# Nanobody Substitutions on a Mercury-Binding Protein: Worked Problems

## The chemical problem

The target is the periplasmic mercury ion-binding protein, which binds mercury ions in the bacterial periplasm. The binder is a nanobody. Every structure and every verdict below is computed: a prediction model's view of the interface, not a laboratory result.

Target sequence: MSHEKTVLRWASVLSLLTAPTWASIQTVMLSVSSMNCPVCPITVKKALNKVPGVSKTNMNFEKRQAIVTFDDAKTSVDALTRATRDAGYPSVLAGSRNE

Starting nanobody sequence: QVQLQESGGGLVMTGGSLRLSCAVSGRSISEYAIAWFRQAPGKEREFVSGMNFRVGLTYSADSVKDRFTISRDKTKNTVYLQMNSLKPEDTAVYYCAADKHSPYSITVNDSSYNYWGQGTQVTVSS

Backbone model:
Amino acid sequence: MSHEKTVLRWASVLSLLTAPTWASIQTVMLSVSSMNCPVCPITVKKALNKVPGVSKTNMNFEKRQAIVTFDDAKTSVDALTRATRDAGYPSVLAGSRNE
Amino acid sequence: QVQLQESGGGLVMTGGSLRLSCAVSGRSISEYAIAWFRQAPGKEREFVSGMNFRVGLTYSADSVKDRFTISRDKTKNTVYLQMNSLKPEDTAVYYCAADKHSPYSITVNDSSYNYWGQGTQVTVSS
């Protein structure tokens, strides 16, 4: 009886300690050097906007950049770069090194 | 320890301009994402404009993006907010804040910013 209650209490405490919320709305810049045509940004923007958690995408064709605002509890930079790659436009997070 | 000090606030007429300064001491501004937030009486603090110096990224809230410009002077270790075409709804205490945990991004969440200035009052009268 008491051991079952003790185990349930500890399990409840462990559950409360294991899941801090990490929701953060972030803006990142992706370098999309493969955008070589004036309409390429349309395809890239559509691909990024389909990613769950993306709230805003601004394209700059002249600089080959996508500025993406997203909820990091719902998606990640890896999901963003995968989406552009799957659309035919490989991208990288600006400031990171591809190693 | 990094310290932030805002200046340049004051009273200005609708349509006027102000430039806010955020002087950073103790550490280089290049180590942080620096952002401006504002809080009007009775409202939650809101993101205004930010800069991540490592990647050259700037980002501004839609309500100000055509009127406010964030910039820097590395030699003075200072970040600026140039505010043009001011409106009464821009009246607030303006804060600068620094985030060392986002090396390649700008977050709009004030809870992610580790260091805060004391704030400077901007009042826009009609």
């Amino acid at each position: 009886m008491s051991h079952e209650k003790t185990v349930l209490r500890w399990a409840s405490v462990l559950s409360l300690l294991t899941a801090p919320t990490w929701a953060s709305i972030q803006t990142v810049m992706l370098s999309v050097s493969s955008m070589n045509c004036p309409v390429c940004p349309i395809t890239v923007k559509k691909a990024l906007n389909k990613v769950p958690g993306v709230s805003k995408t601004n394209m700059n064709f002249e600089k080959r950049q996508a500025i993406v605002t997203f909820d990091d509890a719902k998606t990640s930079v890896d999901a963003l770069t995968r989406a552009t790659r799957d659309a035919g436009y490989p991208s990288v997070l600006a400031g990171s090194r591809n190693e | 320890q990094v310290q932030l000090q805002e200046s340049g606030g004051g009273l200005v007429m609708t349509g006027g301009s102000l430039r806010l300064s955020c002087a950073v001491s103790g550490r280089s501004i290049s180590e942080y994402a620096i952002a401006w937030f504002r809080q009007a009486p009775g409202k939650e603090r809101e993101f205004v404009s930010g800069m991540n110096f490592r990647v050259g990224l700037t980002y501004s809230a839609d309500s100000v993006k055509d009127r406010f410009t964030i910039s820097r002077d590395k030699t003075k270790n200072t970040v600026y907010l140039q505010m043009n075409s001011l409106k009464p709804e821009d009246t607030a205490v303006y804060y600068c804040a620094a985030d060392k945990h986002s090396p390649y991004s700008i977050t709009v969440n004030d809870s992610s910013y580790n260091y805060w200035g004391q704030g400077t009052q901007v009042t826009v009268s009609s």

The site mixes several kinds of surface. Target strand residues I25 to M29 offer backbone hydrogen bonds along with the side chains of Q26, T27 and V28. I67 adds a greasy patch, K56 a positive charge, and the loop from L93 to S96 a small, mostly uncharged surface.

In the starting model, binder CDR3 residues I106 and V108 pair backbone to backbone with target T27 and I25. S105 hydrogen-bonds to Q26, while T107 and N109 reach S24 and the backbone of I25. Y104 packs against L93 and G95. From CDR2, V55 meets A94, L57 covers V28 and I67, and Y59 lies against T27 and K56. In the framework, D62 forms a salt bridge with K56, though K65 brings a like charge near it.

Each problem changes the best design so far. Which substitutions suit this surface?

## V to Y at position 55, S to Q at position 105, V to A at position 108

Problem: V55 packs on target A94, S105 hydrogen-bonds to Q26, and V108 packs on I25 while pairing with its backbone. What happens when the first two side chains grow and the third shrinks?

Solution: The variant is expected to be a weaker binder, so the starting design remains the best. The model no longer places these residues with confidence. Alanine offers less packing surface than valine, which may contribute, but the three effects cannot be separated.

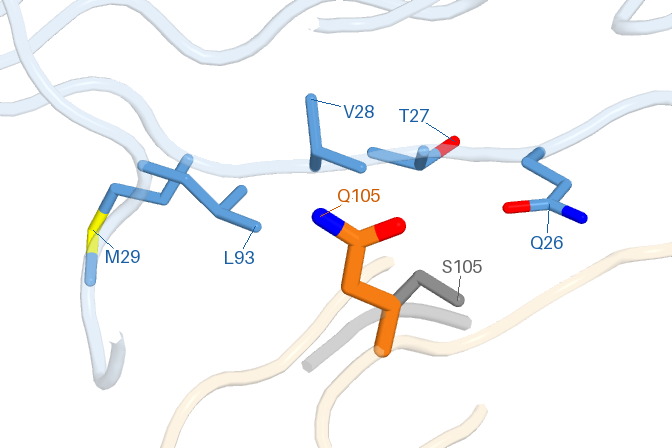
S to Q at position 105, laid onto the earlier design's pose near target Q26, T27, V28, M29 and L93; old side chain gray, new one orange, target residues blue. In every panel, a dashed line is a polar contact in that particular model; the description keeps to bonds found in a majority of the models.

## Y to R at position 59, I to D at position 106, N to E at position 109

Problem: Y59 packs on target T27 and K56, I106 pairs with the backbone of T27, and N109 touches S24 and hydrogen-bonds to the backbone of I25. Can charged side chains replace all three?

Solution: This too is expected to be a weaker binder, and it is set aside. No reliable arrangement of the new residues emerges. R59 would put a positive charge near K56, a plausible source of repulsion, though the other two changes may matter as much.

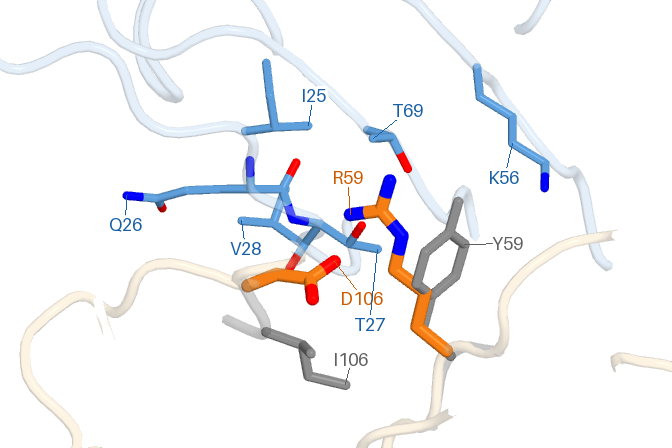
Y to R at position 59 and I to D at position 106, laid onto the earlier design's pose near target I25, Q26, T27, V28, K56 and T69.

## S to V at position 105, T to N at position 107

Problem: S105 hydrogen-bonds to target Q26. T107 hydrogen-bonds to S24 and to the backbone of I25. Does the strand accept a greasy residue at 105 beside a different polar one at 107?

Solution: A weaker binder is the expectation, and the starting design still leads. The contacts cannot be read with confidence. Valine's side chain cannot hydrogen-bond to Q26 as serine's does, a likely cost, but the pair does not show whether N107 also hurts.

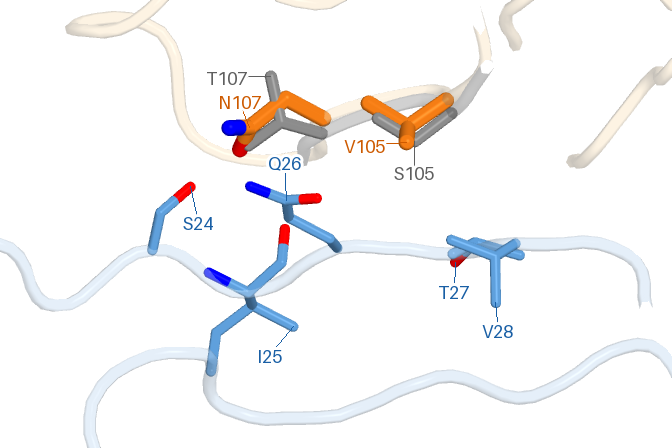
T to N at position 107 and S to V at position 105, laid onto the earlier design's pose near target S24, I25, Q26, T27 and V28.

## T to N at position 107, N to G at position 109, S to K at position 112

Problem: T107 and N109 both hydrogen-bond to the backbone of target I25 and also contact S24, which S112 only grazes. N107 returns, now with glycine at 109 and lysine at 112. Is this trade worthwhile?

Solution: The variant is expected to be a stronger binder and becomes the best design so far. Yet N107 makes only slight contact with S24, I25 and Q26, G109 merely brushes I25, and K112 stays at the edge of S24. These contacts do not explain the gain, and no single substitution can claim it.

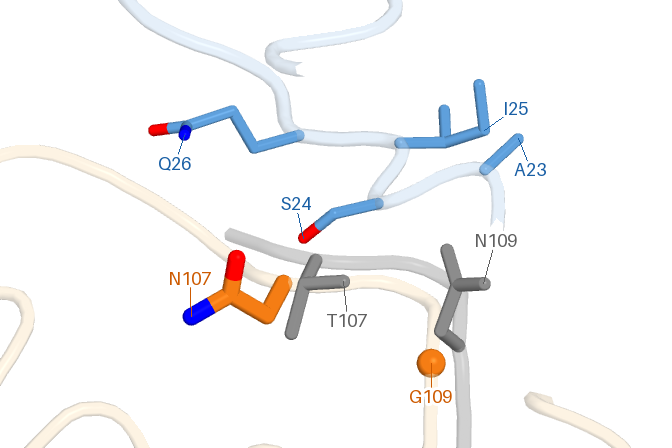
T to N at position 107 and N to G at position 109 near target A23, S24, I25 and Q26.

## L to V at position 57, Y to F at position 59, K to R at position 112

Problem: L57 packs on target T27, V28 and I67; Y59 packs on T27 and K56; K112 lightly touches S24. All three replacements are conservative. Are they harmless?

Solution: Far from it: this is expected to be a much weaker binder, and it is not kept. The model loses a dependable view of the interface. Valine is smaller than leucine and phenylalanine lacks tyrosine's hydroxyl, so lost packing or polarity may contribute.

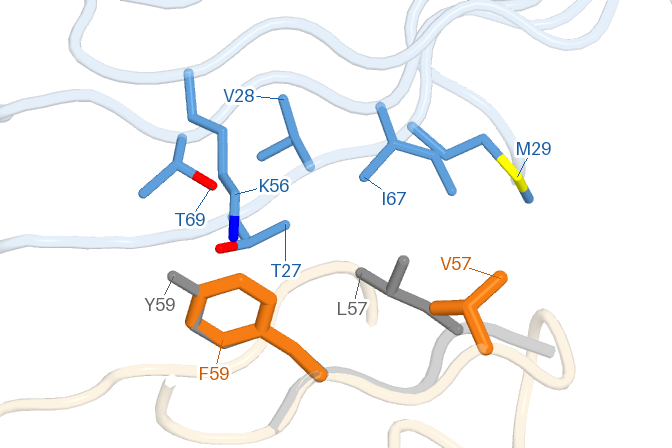
L to V at position 57 and Y to F at position 59, laid onto the earlier design's pose near target T27, V28, M29, K56, I67 and T69.

## R to K at position 54, V to T at position 55, Y to R at position 104

Problem: These residues face the target loop. R54 grazes G95, V55 lightly touches M29, A94 and G95, and Y104 packs on L93, G95 and S96 with a hydrogen bond to the backbone of G95. Would a more polar set serve as well?

Solution: It is expected to be a weaker binder, leaving the best design unchanged. None of the new contacts is predicted reliably. Replacing aromatic Y104 with charged arginine probably sacrifices packing on the loop, but its share of the loss is unknown.

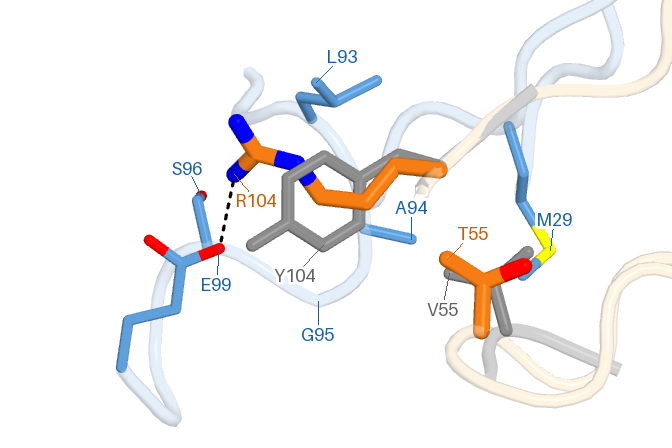
Y to R at position 104 and V to T at position 55 near target M29, L93, A94, G95, S96 and E99.

## I to L at position 106, N to V at position 107, G to S at position 109

Problem: I106 pairs with the backbone of target T27, N107 lightly touches S24, I25 and Q26, and G109 brushes I25. Could bulkier side chains strengthen this stretch?

Solution: The variant is expected to be a weaker binder and goes no further. L106 keeps the backbone pairing, V107 packs on Q26, and S109 gains a hydrogen bond to the backbone of I25. The contacts look as good or better, so they do not explain the loss.

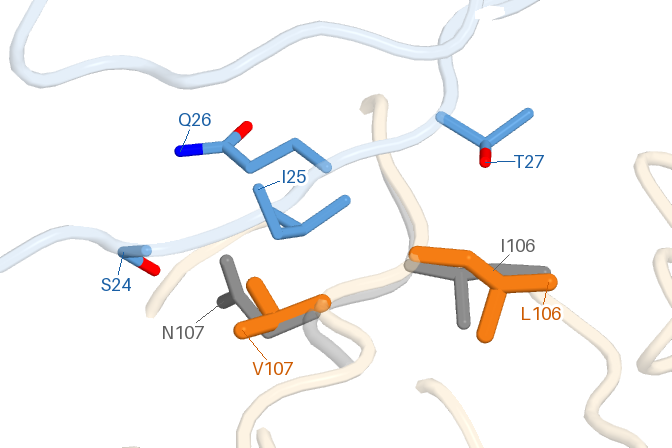
I to L at position 106 and N to V at position 107 near target S24, I25, Q26 and T27.

## F to S at position 53, S to N at position 105, V to H at position 108

Problem: F53 has no steady target contact. S105 packs on and hydrogen-bonds to target Q26, and V108 packs on I25 while pairing with its backbone. What does more polarity do here?

Solution: This is expected to be a much stronger binder, and it takes over as the best design so far. N105 keeps both contacts with Q26. H108 keeps the pairing and the packing on I25, then adds packing on Q26 and a hydrogen bond to T27. Histidine's mix of aromatic and polar character may help, although the three changes arrive together.

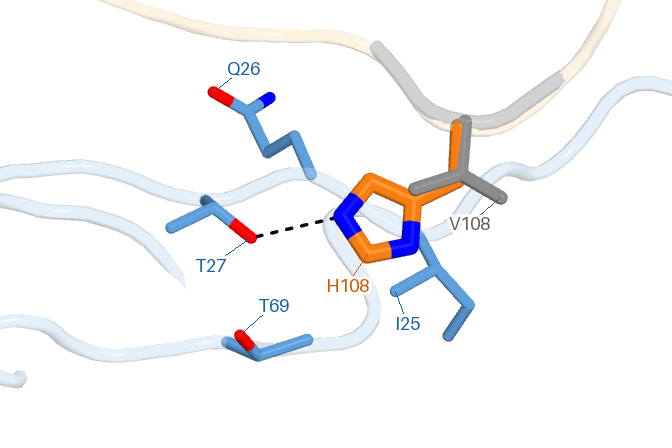
V to H at position 108 near target I25, Q26, T27 and T69.

## V to L at position 55, I to Y at position 106, H to V at position 108

Problem: V55 packs on target A94, I106 pairs with the backbone of T27, and H108 contacts I25, Q26 and T27. What follows if 55 and 106 grow while 108 returns to valine?

Solution: A much weaker binder is expected, so H108 and its neighbors stay. The interface is no longer confidently modelled. Valine cannot supply histidine's side-chain hydrogen bond to T27, one probable loss among three changes.

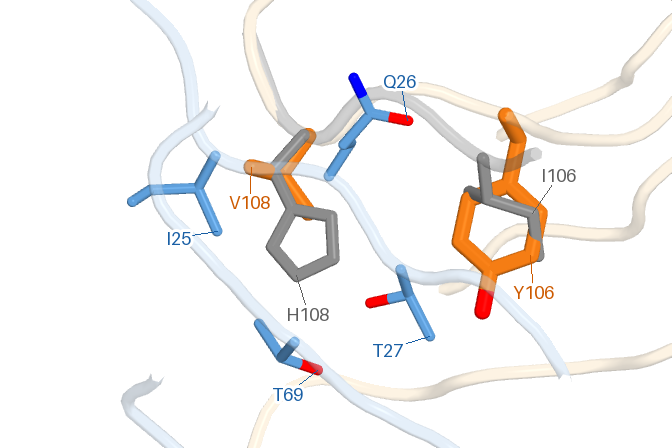
H to V at position 108 and I to Y at position 106, laid onto the earlier design's pose near target I25, Q26, T27 and T69.

## I to P at position 106, H to N at position 108

Problem: I106 and H108 both pair with the target strand's backbone, at T27 and I25. H108 also packs on I25 and Q26 and hydrogen-bonds to T27. Can proline and asparagine fill these places?

Solution: The variant is expected to be a far weaker binder and is dropped. Its contacts cannot be trusted. Proline restricts the backbone, which may disturb the pairing, but asparagine also removes an aromatic ring.

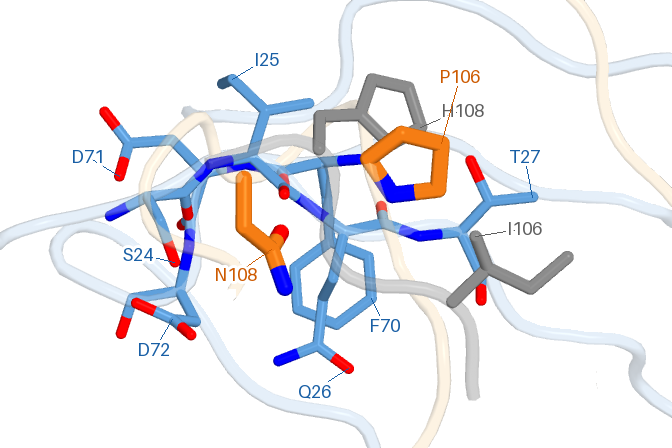
H to N at position 108 and I to P at position 106, laid onto the earlier design's pose near target S24, I25, Q26, T27, F70, D71 and D72.

## S to D at position 30, D to P at position 110

Problem: Neither S30 nor D110 has a steady contact with the target. Is there anything to gain at the margin?

Solution: The variant is expected to bind about equally well, so it does not displace the best design. P110 now packs on target W22, while D30 touches nothing steadily. Elsewhere, Y104 loses its hydrogen bond to the backbone of G95, which may offset the new contact.

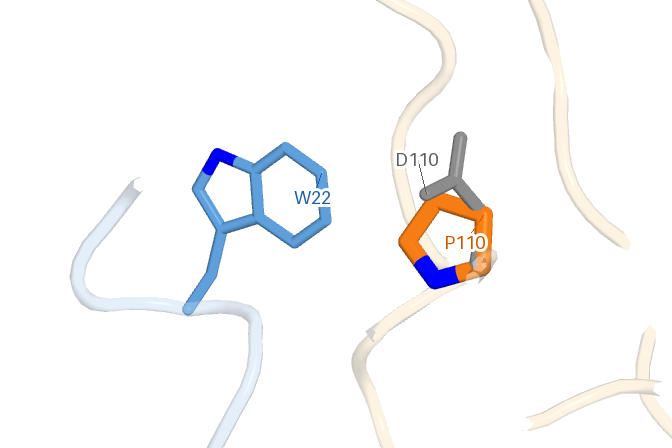
D to P at position 110 near target W22.

## K to T at position 100, N to D at position 114

Problem: K100 and N114, both in CDR3, also lack steady target contacts. Does altering their charge matter?

Solution: Predicted binding is essentially unchanged, and the previous design is retained. T100 and D114 remain without steady contacts, which fits the flat result. L57 gains packing on target M29, with no clear benefit.

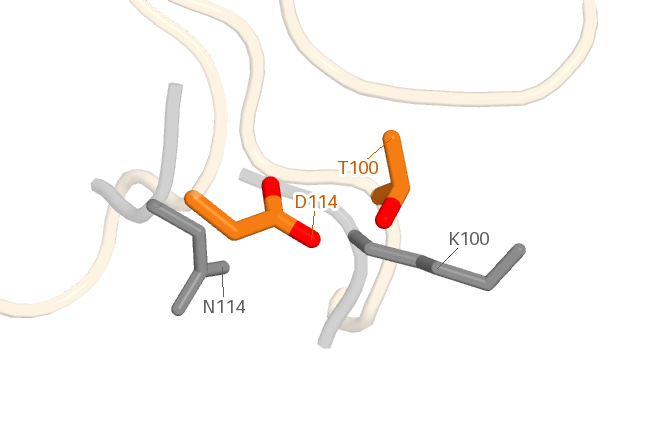
K to T at position 100 and N to D at position 114, with no target residue close enough to be drawn.

## Y to L at position 104, H to V at position 108, K to N at position 112

Problem: Y104 packs on target L93, G95 and S96 and hydrogen-bonds to the backbone of G95. H108 contacts I25, Q26 and T27, and K112 now lightly touches D72. Can simpler side chains hold these points?

Solution: The expected result is a far weaker binder, and the best design stands. The new residues have no well-defined placement. Leucine and valine cannot make the side-chain hydrogen bonds of the residues they replace, a likely part of the loss.

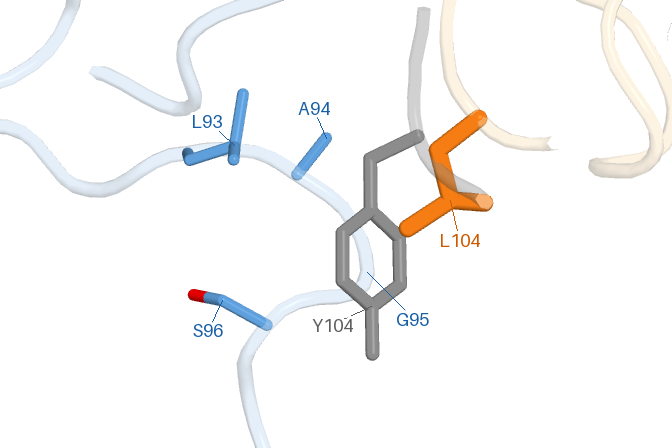
Y to L at position 104, laid onto the earlier design's pose near target L93, A94, G95 and S96.

## N to F at position 107, H to Y at position 108

Problem: N107 lightly touches target I25 and Q26, beside the well-connected H108. Tyrosine, like histidine, is aromatic and polar. Do two larger rings fit?

Solution: They are expected to make a far weaker binder, and N107 and H108 are kept. The model does not settle on a trustworthy interface. Both new side chains are larger, so crowding is possible, but which one causes trouble is unresolved.

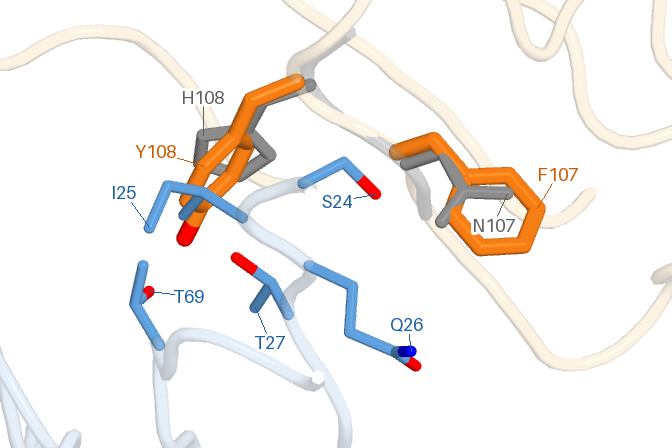
H to Y at position 108 and N to F at position 107, laid onto the earlier design's pose near target S24, I25, Q26, T27 and T69.

## L to I at position 57, Y to W at position 59

Problem: L57 packs on target T27, V28 and I67, and Y59 on T27 and K56. Could a branched residue and a larger ring cover more surface?

Solution: They do cover more, yet the variant is expected to be a weaker binder and is rejected. W59 packs on T27, K56, N58, I67 and T69, while I57 shifts to V28 and M29. E44 gains W22, but V55 loses A94 and Y104 loses its hydrogen bond to G95. Those losses at the loop may outweigh the added packing.

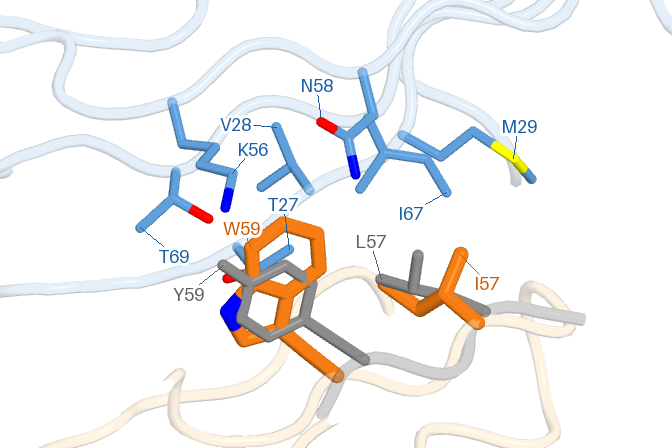
Y to W at position 59 and L to I at position 57 near target T27, V28, M29, K56, N58, I67 and T69.

## G to A at position 56, N to S at position 105

Problem: G56 just grazes target M29, and N105 packs on and hydrogen-bonds to Q26. What if 56 gains a methyl group and 105 returns to serine?

Solution: The variant is expected to be a stronger binder and becomes the best design so far. S105 keeps both contacts with Q26, while A56 has no steady contact. Nearby, R54 packs on G95, L57 on M29, and Y59 hydrogen-bonds to K56, although Y104 loses its bond to the backbone of G95. The neighboring gains may explain the improvement, but the pair leaves the credit shared.

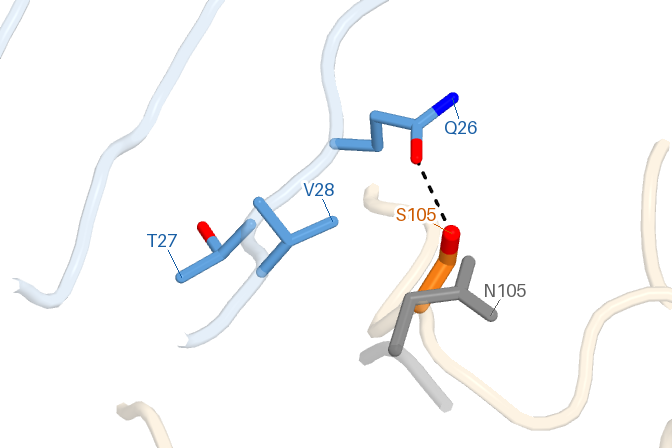
N to S at position 105 near target Q26, T27 and V28.

## The best design overall

The last variant is the best overall, and is expected to be a far stronger binder than the starting design. It differs from the start by S53, A56, N107, H108, G109 and K112.

Final nanobody sequence: QVQLQESGGGLVMTGGSLRLSCAVSGRSISEYAIAWFRQAPGKEREFVSGMNSRVALTYSADSVKDRFTISRDKTKNTVYLQMNSLKPEDTAVYYCAADKHSPYSINHGDSKYNYWGQGTQVTVSS

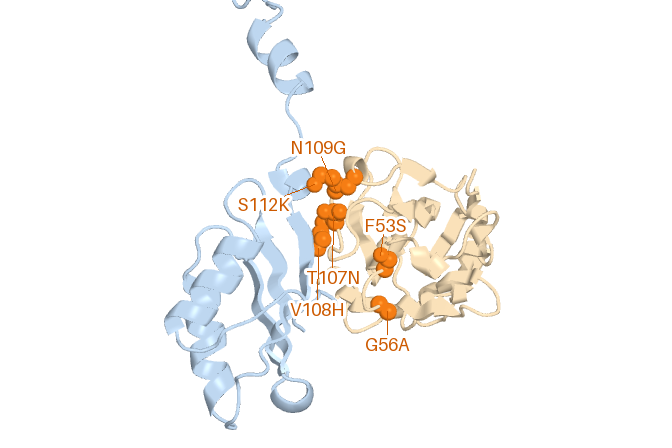
The whole final complex, target pale blue and binder pale orange, with the side chains that differ from the start as orange spheres.

## What this target wants from a binder

The predictions favor a CDR3 that pairs with the target strand through the backbones of 106 and 108. I106 outlasts aspartate, leucine, tyrosine and proline, though each was tried with other changes. At 108, the favored residue is histidine, which joins packing on I25 and Q26 to a hydrogen bond with T27. Valine, asparagine and tyrosine all accompany losses when they replace it.

At 105, a short polar side chain suits Q26: serine and asparagine both appear in improved designs, while glutamine and valine appear only in weaker ones. N107 and G109 belong to a favored combination despite slight contacts, so their individual value remains open. K112 ends in a salt bridge with target D72, a sensible match of charge; arginine and asparagine there coincide with losses.

From CDR2, the predictions favor V55 against M29 and A94, L57 across T27, V28, M29 and I67, and Y59 beside T27 and K56. Y59 needs both its ring and, probably, its hydroxyl, since neither phenylalanine nor tryptophan appears in an improved design. D62 balances the charge of K56. Y104 supplies an aromatic surface for the loop from L93 to S96, where arginine and leucine fare poorly in combination.

What to avoid is added positive charge near K56, proline in the pairing stretch, and size for its own sake: broader contact does not guarantee stronger predicted binding. Positions without steady contacts, such as 30, 100 and 114, offer little leverage in these predictions.